# Tuning a minibinder against succinyl-diaminopimelate desuccinylase

The target is bacterial succinyl-diaminopimelate desuccinylase.

Target sequence: MSETALDLARALISCPSVTPQDGGTLGVLESRLKASGFRTHRLTFHEEGTPDIDNLYARFGSGAPCLVFAGHTDVVPVGTATDWRFDPFAAKVEDGQLWGRGAADMKGAIAAFTAAALTFIEQHKDFKGSIAFLITGDEEGPSINGTIKLLKWAAEQGEHFDHCIVGEPTNPQVLGDMIKIGRRGSLNGILSITGKQGHVAYPHRADNPVPKLMRLIEALIGTPLDEGTDHFDASNLEVVALSSGTDAYNVIPAKAEARFNIRFNDLWTPQTLELELLARLDSVAEGTAYTLTFEPCNALAFITKPDQFTDLVANAIEKQTGRRPELSTTGGTSDARFISAYCPVVEFGLVGQTMHMVDERVSVADIATLETIYTSILEGYFP

Starting binder: SMTDEEVIAEIDRQIEEMAKYGDGRVPKIVKEIQDNLPPEERIKMYKRLKEVLKKMIERAKRRRQ

Here is the predicted structure of the unmutated complex.
Amino acid sequence: MSETALDLARALISCPSVTPQDGGTLGVLESRLKASGFRTHRLTFHEEGTPDIDNLYARFGSGAPCLVFAGHTDVVPVGTATDWRFDPFAAKVEDGQLWGRGAADMKGAIAAFTAAALTFIEQHKDFKGSIAFLITGDEEGPSINGTIKLLKWAAEQGEHFDHCIVGEPTNPQVLGDMIKIGRRGSLNGILSITGKQGHVAYPHRADNPVPKLMRLIEALIGTPLDEGTDHFDASNLEVVALSSGTDAYNVIPAKAEARFNIRFNDLWTPQTLELELLARLDSVAEGTAYTLTFEPCNALAFITKPDQFTDLVANAIEKQTGRRPELSTTGGTSDARFISAYCPVVEFGLVGQTMHMVDERVSVADIATLETIYTSILEGYFP
Amino acid sequence: SMTDEEVIAEIDRQIEEMAKYGDGRVPKIVKEIQDNLPPEERIKMYKRLKEVLKKMIERAKRRRQ
Repeated sequence: MSETALDLARALISCPSVTPQDGGTLGVLESRLKASGFRTHRLTFHEEGTPDIDNLYARFGSGAPCLVFAGHTDVVPVGTATDWRFDPFAAKVEDGQLWGRGAADMKGAIAAFTAAALTFIEQHKDFKGSIAFLITGDEEGPSINGTIKLLKWAAEQGEHFDHCIVGEPTNPQVLGDMIKIGRRGSLNGILSITGKQGHVAYPHRADNPVPKLMRLIEALIGTPLDEGTDHFDASNLEVVALSSGTDAYNVIPAKAEARFNIRFNDLWTPQTLELELLARLDSVAEGTAYTLTFEPCNALAFITKPDQFTDLVANAIEKQTGRRPELSTTGGTSDARFISAYCPVVEFGLVGQTMHMVDERVSVADIATLETIYTSILEGYFP
Repeated sequence: SMTDEEVIAEIDRQIEEMAKYGDGRVPKIVKEIQDNLPPEERIKMYKRLKEVLKKMIERAKRRRQ
């Protein structure tokens, strides 16, 4: 019996896969894919100090070209469950909507692509190429034991990928209005100044770091990093925390620090950002000793420059919706940042207006339309 | 205006000079850029950084005097 995209979406939502728990989601997917001739691999990755994460790799066929669908089955916490109109894991269909945690982000798109792929394989048994799935249980959390390790494993097995679609909920208002072709990177930093503690009444016996930190911060934020590009908004630096470590009104503190985040476009790498910030600080420090450090960066900027593949996706969307999607790099990070090192990747899924919210929901009609869009992509991708 | 080859030579000179006056952080970062970017991307970065590095070297020299 053929299973609908809606039925599969409901089955996935019914698994309470709050990171790092799988809740049975990968088993639901694996059983359908294996039954249709996919080779499947269930993989648990480990790293000290992090939760173990289950992942699924599946592939139908072995040849080129290989089209990959990537996504995640984990979901964010539901908050207070009694604030929801329906149980967040009941997968209720009501008022033309599918209600549940993960409906928009991104179990609905996983279900739509799976249904499209299984139908495509049934109808095109001798197509040339292969279809693969990269499905992780950790995109919403630290992403240490998820897609990055799944990709490394696949490469070590000799798997090769030609293009990828990530099913994140990219459409801000209506299905078909946006494809993501890239994302800005993210870099966290700390700026510290060591002073000399003392009583405020005797400032000559102390060395107040706070005014010095304020001057250094102004150097970081006072000039834009860039003006953007054809495909990206300007990079921006935001100071998000300030601390001197003391509550006392009569004590000049011994130290002051600022924590900041940079969202950066493809004009920058963490290394060139570090040089730029050092140059700004050097220009105003005038001998002030400061410490600038960065957390390891796991989110570089990436872009799939528009080409035949992006046209294929945009044309399929326009054919099925009547809308030509905007090609965008806005929003936060996704697993596409890891996939871009292996093949060109774009993101397209459902409308994202309610993702991560109480009463997360998607249009049932949109799930069906997304399935037809993914079918059109498969038919255009494989001649 | 400088050719791409002249820009590369100037960055190499700046790295060598910066190594004389600093704690080695800046030359190390520039080396990482050289090692990890293709040539055409390096040239774009070098053109952006040339004036910044010049000023940093001048300040480092003044602090040593």

All structures and binding outcomes here were predicted by computer, not measured.

## 1. Ile33 to Phe, Met45 to Leu

The binder's Ile33, in helix 2, lay against target Gln271 and Thr272, while Met45, in helix 3, also touched Thr272. In a word, the prediction for this mutant was "worse", and by a lot. It had no reliable bound model. Either change might have spoiled the fit around Thr272, and the starting design remained the reference.

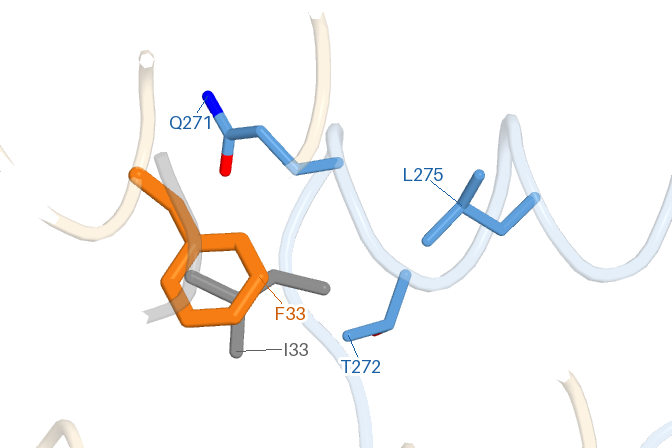
Ile33 to Phe near target Gln271, Thr272 and Leu275, with the old side chain gray, the new one orange and target residues blue. Dashes in these pictures mark polar contacts in a single prediction; the text goes by what most predictions agree on, which may be fewer bonds.

## 2. Leu49 to Val, Arg59 to Ala

In binder helix 3, Leu49 rested on target Leu275, and Arg59 touched Ser283 and formed a salt bridge with Asp282. The mutant's predicted association was favored over the reference, which it replaced.

Val49 still reached Leu275, while Ala59 only grazed Ser283. Binder Arg25 left target Glu274 and Leu292 to pair with Asp282 and hydrogen-bond to Tyr290. That new pairing may have compensated for losing Arg59, though neither change was tested alone.

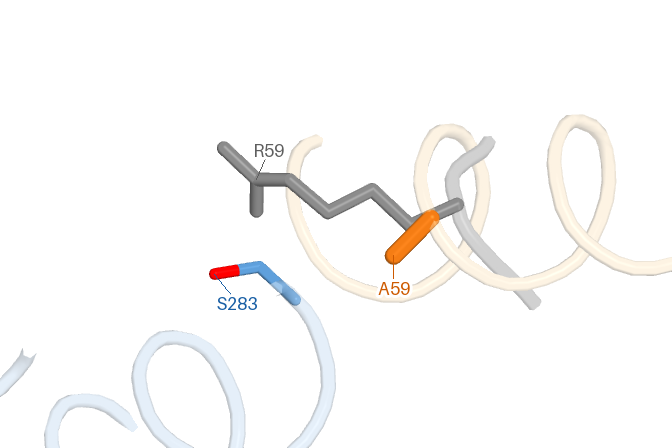
Arg59 to Ala beside target Ser283, with the old binder overlaid on the new pose.

## 3. Lys47 to Arg, Lys61 to Arg

Neither of these helix 3 lysines had lasting contact with the target. Grafting both arginines onto the reference improved its predicted grip, and both were carried forward. They made no steady contacts either, so the interface did not explain the gain.

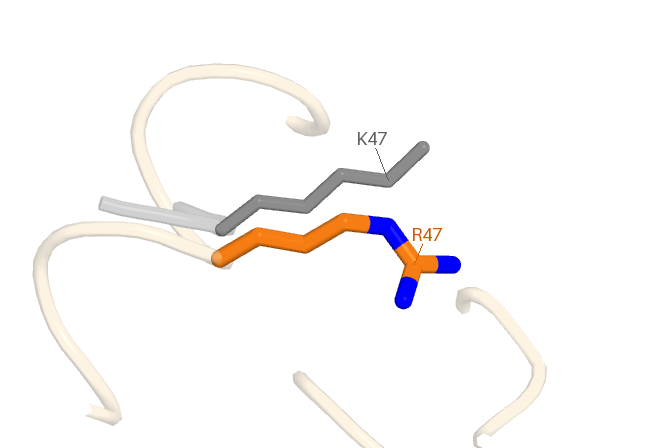
Lys47 to Arg, with no target residue close enough to draw.

## 4. Arg48 to Lys

Binder Arg48, in helix 3, hydrogen-bonded to the backbone of target Leu267 and leaned on Trp268. The change appeared inconsequential for predicted binding, so the reference kept Arg48.

Lysine lost the hydrogen bond but lay against Trp268 and Thr272. A long, positively charged side chain may have mattered more than that particular bond.

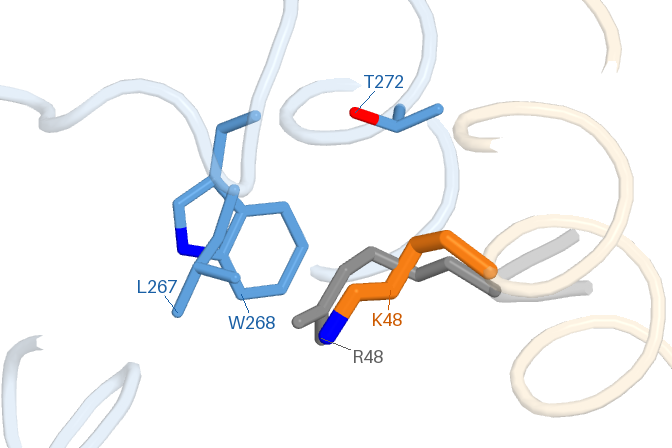
Arg48 to Lys with target Leu267, Trp268 and Thr272.

## 5. Ile29 to Val, Ile33 to Val

On binder helix 2, Ile29 covered target Gln271, Glu274 and Leu275, and Ile33 touched Gln271. Predicted affinity dropped sharply, and the reference stood.

No dependable pose emerged. Valine is one carbon smaller than isoleucine, so the pair may have left too little nonpolar surface against the target helix.

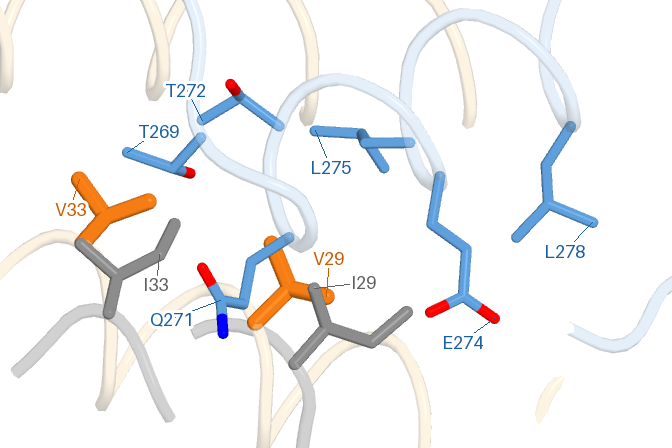
Ile29 to Val and Ile33 to Val facing target Gln271, Thr272, Glu274 and Leu275.

## 6. Arg25 to Val

Binder Arg25, in helix 2, ran along target Leu278 and formed a salt bridge with Asp282. Following the change, predicted binding was greatly reduced, so Arg25 stayed.

The mutant could not be placed on the target with confidence. Valine has neither arginine's reach nor its charge, and probably could not replace either contact.

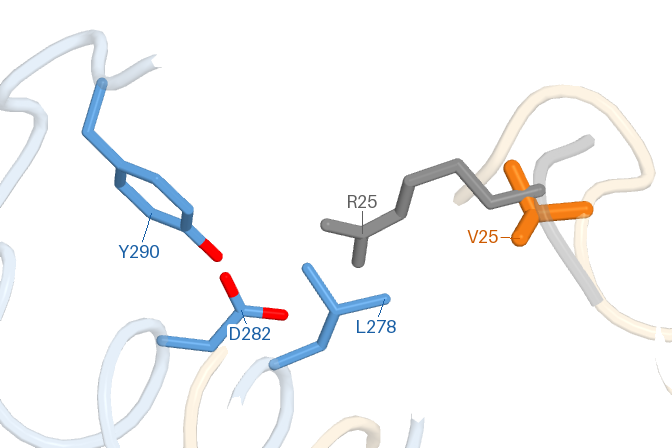
Arg25 to Val, overlaid on the earlier pose, with target Leu278, Asp282 and Tyr290.

## 7. Val52 to Ile

Binder Val52, in helix 3, sat against target Leu275 and Glu276. My one-word summary of the prediction would be "better", and this mutant became the reference.

Ile52 touched the same two residues. Its extra carbon probably filled the space more snugly while keeping the contact nonpolar.

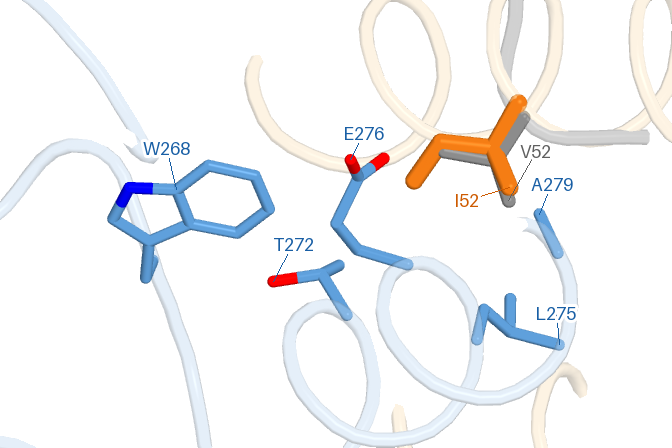
Val52 to Ile among target Trp268, Thr272, Leu275, Glu276 and Ala279.

## 8. Ile29 to Met, Met45 to Tyr, Arg48 to Pro, Ile52 to Lys

Binder Ile29 touched target Gln271, Glu274 and Leu275, and Met45 touched Leu267, Trp268, Thr269 and Thr272. Arg48 held Leu267 and Trp268, while Ile52 met Leu275 and Glu276. With all four changed, predicted association was strongly disfavored relative to the reference, and none was kept.

The binder shifted, bringing Met29 against Pro270, Glu274 and Phe294. Lys52 formed a salt bridge with Glu276, but Tyr45 and Pro48 hardly reached the target. Proline may have disrupted helix 3, although no single change could be blamed.

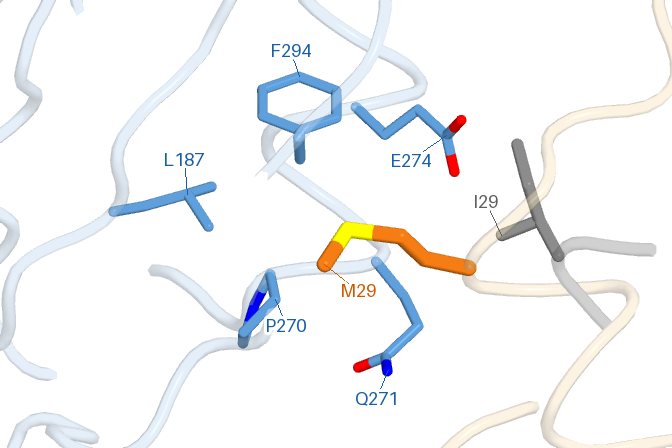
Ile29 to Met near target Pro270, Glu274 and Phe294, with the old binder overlaid on the new pose.

## 9. Asp23 to Asn, Asn36 to Glu

Asp23, in a binder loop, sat near the similarly charged target Asp282, and Asn36, in helix 2, brushed Gln271. These changes loosened the predicted grip considerably and were dropped.

Asn23 and Glu36 made only glancing contacts with the same partners. The charge repulsion was gone, but binder Arg25 abandoned Asp282 and Tyr290 for Glu274 and the Leu292 backbone. Perhaps Asp23 had helped to position that arginine.

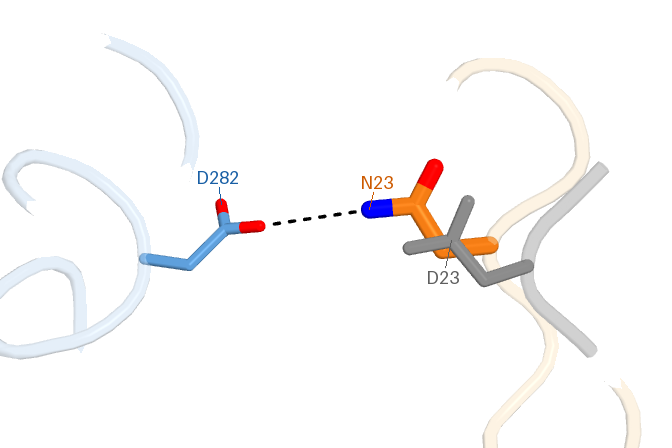
Asp23 to Asn beside target Asp282.

## 10. Asn36 to Glu, Lys55 to Arg, Ala59 to His, Ala60 to Glu

Binder Asn36 only skimmed target Gln271, and the three helix 3 residues had no stable target contacts. Together, the changes appeared beneficial to predicted binding, giving a new reference.

Glu36 hydrogen-bonded to Gln271, and Arg55 formed a salt bridge with Glu276. His59 rested on Ser283 and hydrogen-bonded to the Asp282 backbone, while Glu60 found no steady partner. Binder Asp23 also no longer crowded Asp282. The added polar contacts plausibly helped, but their individual shares were unknown.

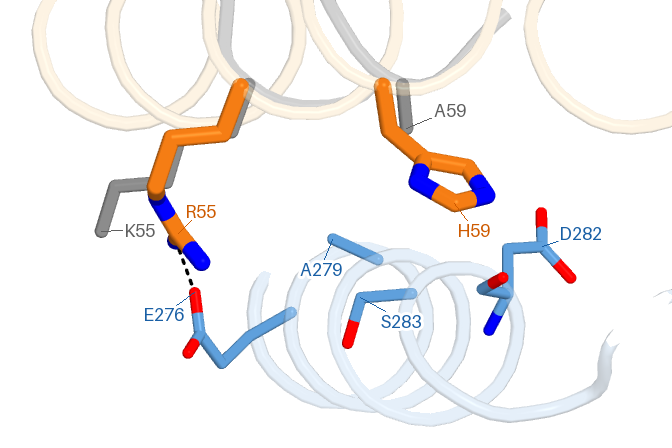
Ala59 to His and Lys55 to Arg with target Glu276, Ala279, Asp282 and Ser283.

## 11. Ile33 to Tyr

Binder Ile33 lay against target Gln271. Predicted affinity for the tyrosine mutant went down, and the reference was retained.

Tyr33 spread across Thr269, Gln271 and Thr272, but binder Leu37 lost Thr269 and Arg25 traded Asp282 for Glu274. The bulky ring probably unsettled its neighbors, consistent with the poor result for mutant 1, which carried Phe33.

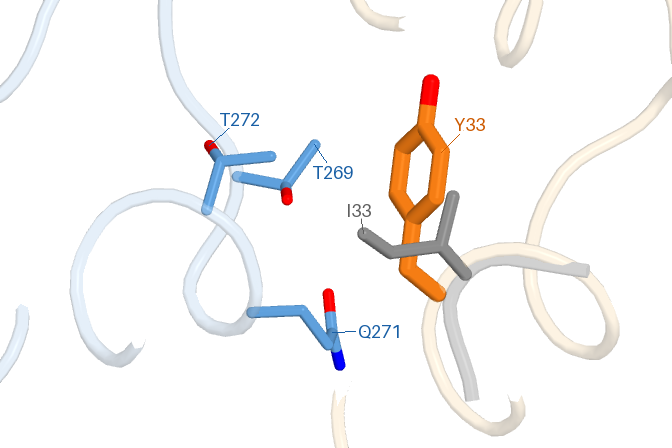
Ile33 to Tyr against target Thr269, Gln271 and Thr272.

## 12. Arg48 to Val

Binder Arg48 still contacted target Trp268 and the Leu267 backbone. After the change, predicted binding was much weaker, and valine was not adopted.

There was no trustworthy bound pose. Unlike the tolerated lysine, valine is short and uncharged, and probably could not engage this target loop.

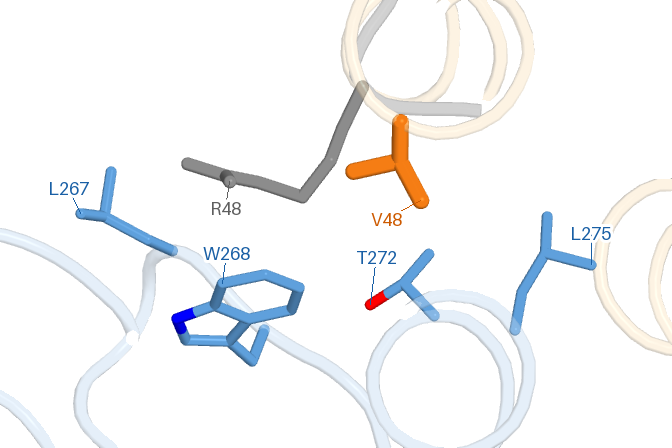
Arg48 to Val, overlaid on the earlier pose, with target Leu267, Trp268, Thr272 and Leu275.

## 13. Arg48 to Glu

This change reversed the charge of the binder residue touching target Leu267 and Trp268. The prediction, in a word, was "worse", so the reference held.

Glu48 made no lasting contact, binder Met45 lost Leu267, and Arg25 again swapped Asp282 for Glu274. A carboxylate cannot donate a hydrogen bond and is a poor partner for a tryptophan ring, which may explain the decline.

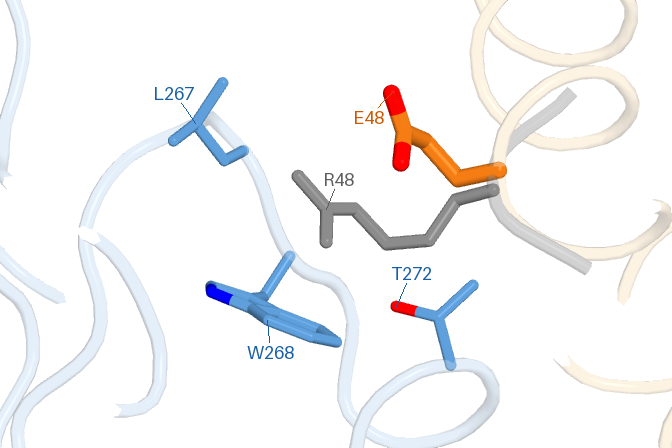
Arg48 to Glu with target Leu267, Trp268 and Thr272.

## 14. Asp12 to Glu, Asp23 to Asn

Neither binder Asp12, in helix 1, nor the loop residue Asp23 steadily touched the target. Predicted association for this mutant fell far below the reference, and both changes were discarded.

The binder took a different pose, with neither new residue in steady contact, so direct interactions offered no explanation. Both mutants carrying Asn23 fared badly, hinting at a structural role for Asp23, though it was never changed alone.

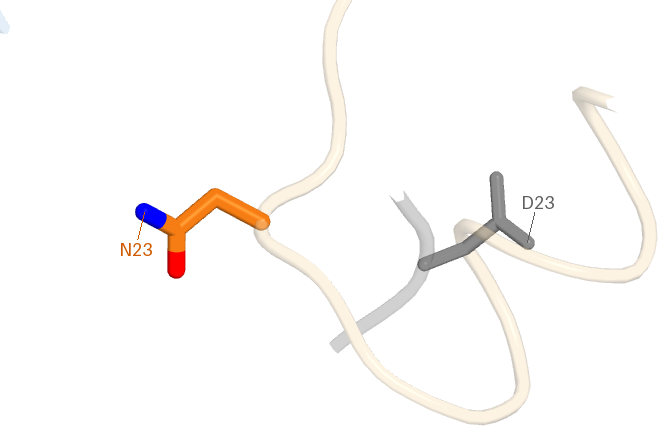
Asp23 to Asn, with the old binder overlaid on the new pose and no target residue close enough to draw.

## What this target wants from a binder

The best design was mutant 10, which also carried changes from mutants 2, 3 and 7. It had a confidently modelled interface and far better predicted binding than the start.

Final binder: SMTDEEVIAEIDRQIEEMAKYGDGRVPKIVKEIQDELPPEERIKMYRRVKEILKRMIEHERRRRQ

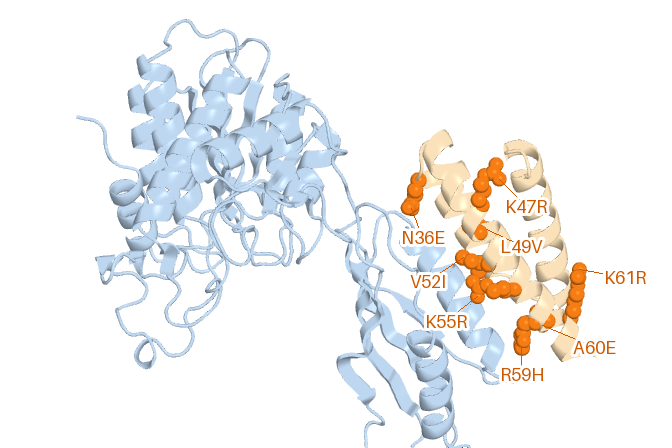
The final complex, with the target pale blue, the binder pale orange and side chains that differ from the start shown as orange spheres.

The predictions favored a nonpolar center over the target helix around Leu275, supplied by binder Ile29, Val49, Ile52, Leu53 and Met56. Ile33 covered target Gln271, and Met45 reached the loop from Leu267 to Thr269. Size seemed to matter, with isoleucine preferred to valine at 52 and to tyrosine at 33.

At the edges, the predictions favored long, positive side chains on the binder: Arg25 by target Leu278 and Asp282, and arginine or lysine at 48 by Trp268. Glu36, Arg55 and His59 helped as part of a group, meeting target Gln271, Glu276 and Asp282.

They argued against valine at 25, valine or glutamate at 48, an aromatic ring at 33, and shortening Ile29 and Ile33 together. More tentatively, they favored keeping Asp23, even though it had no steady target contact in the final design.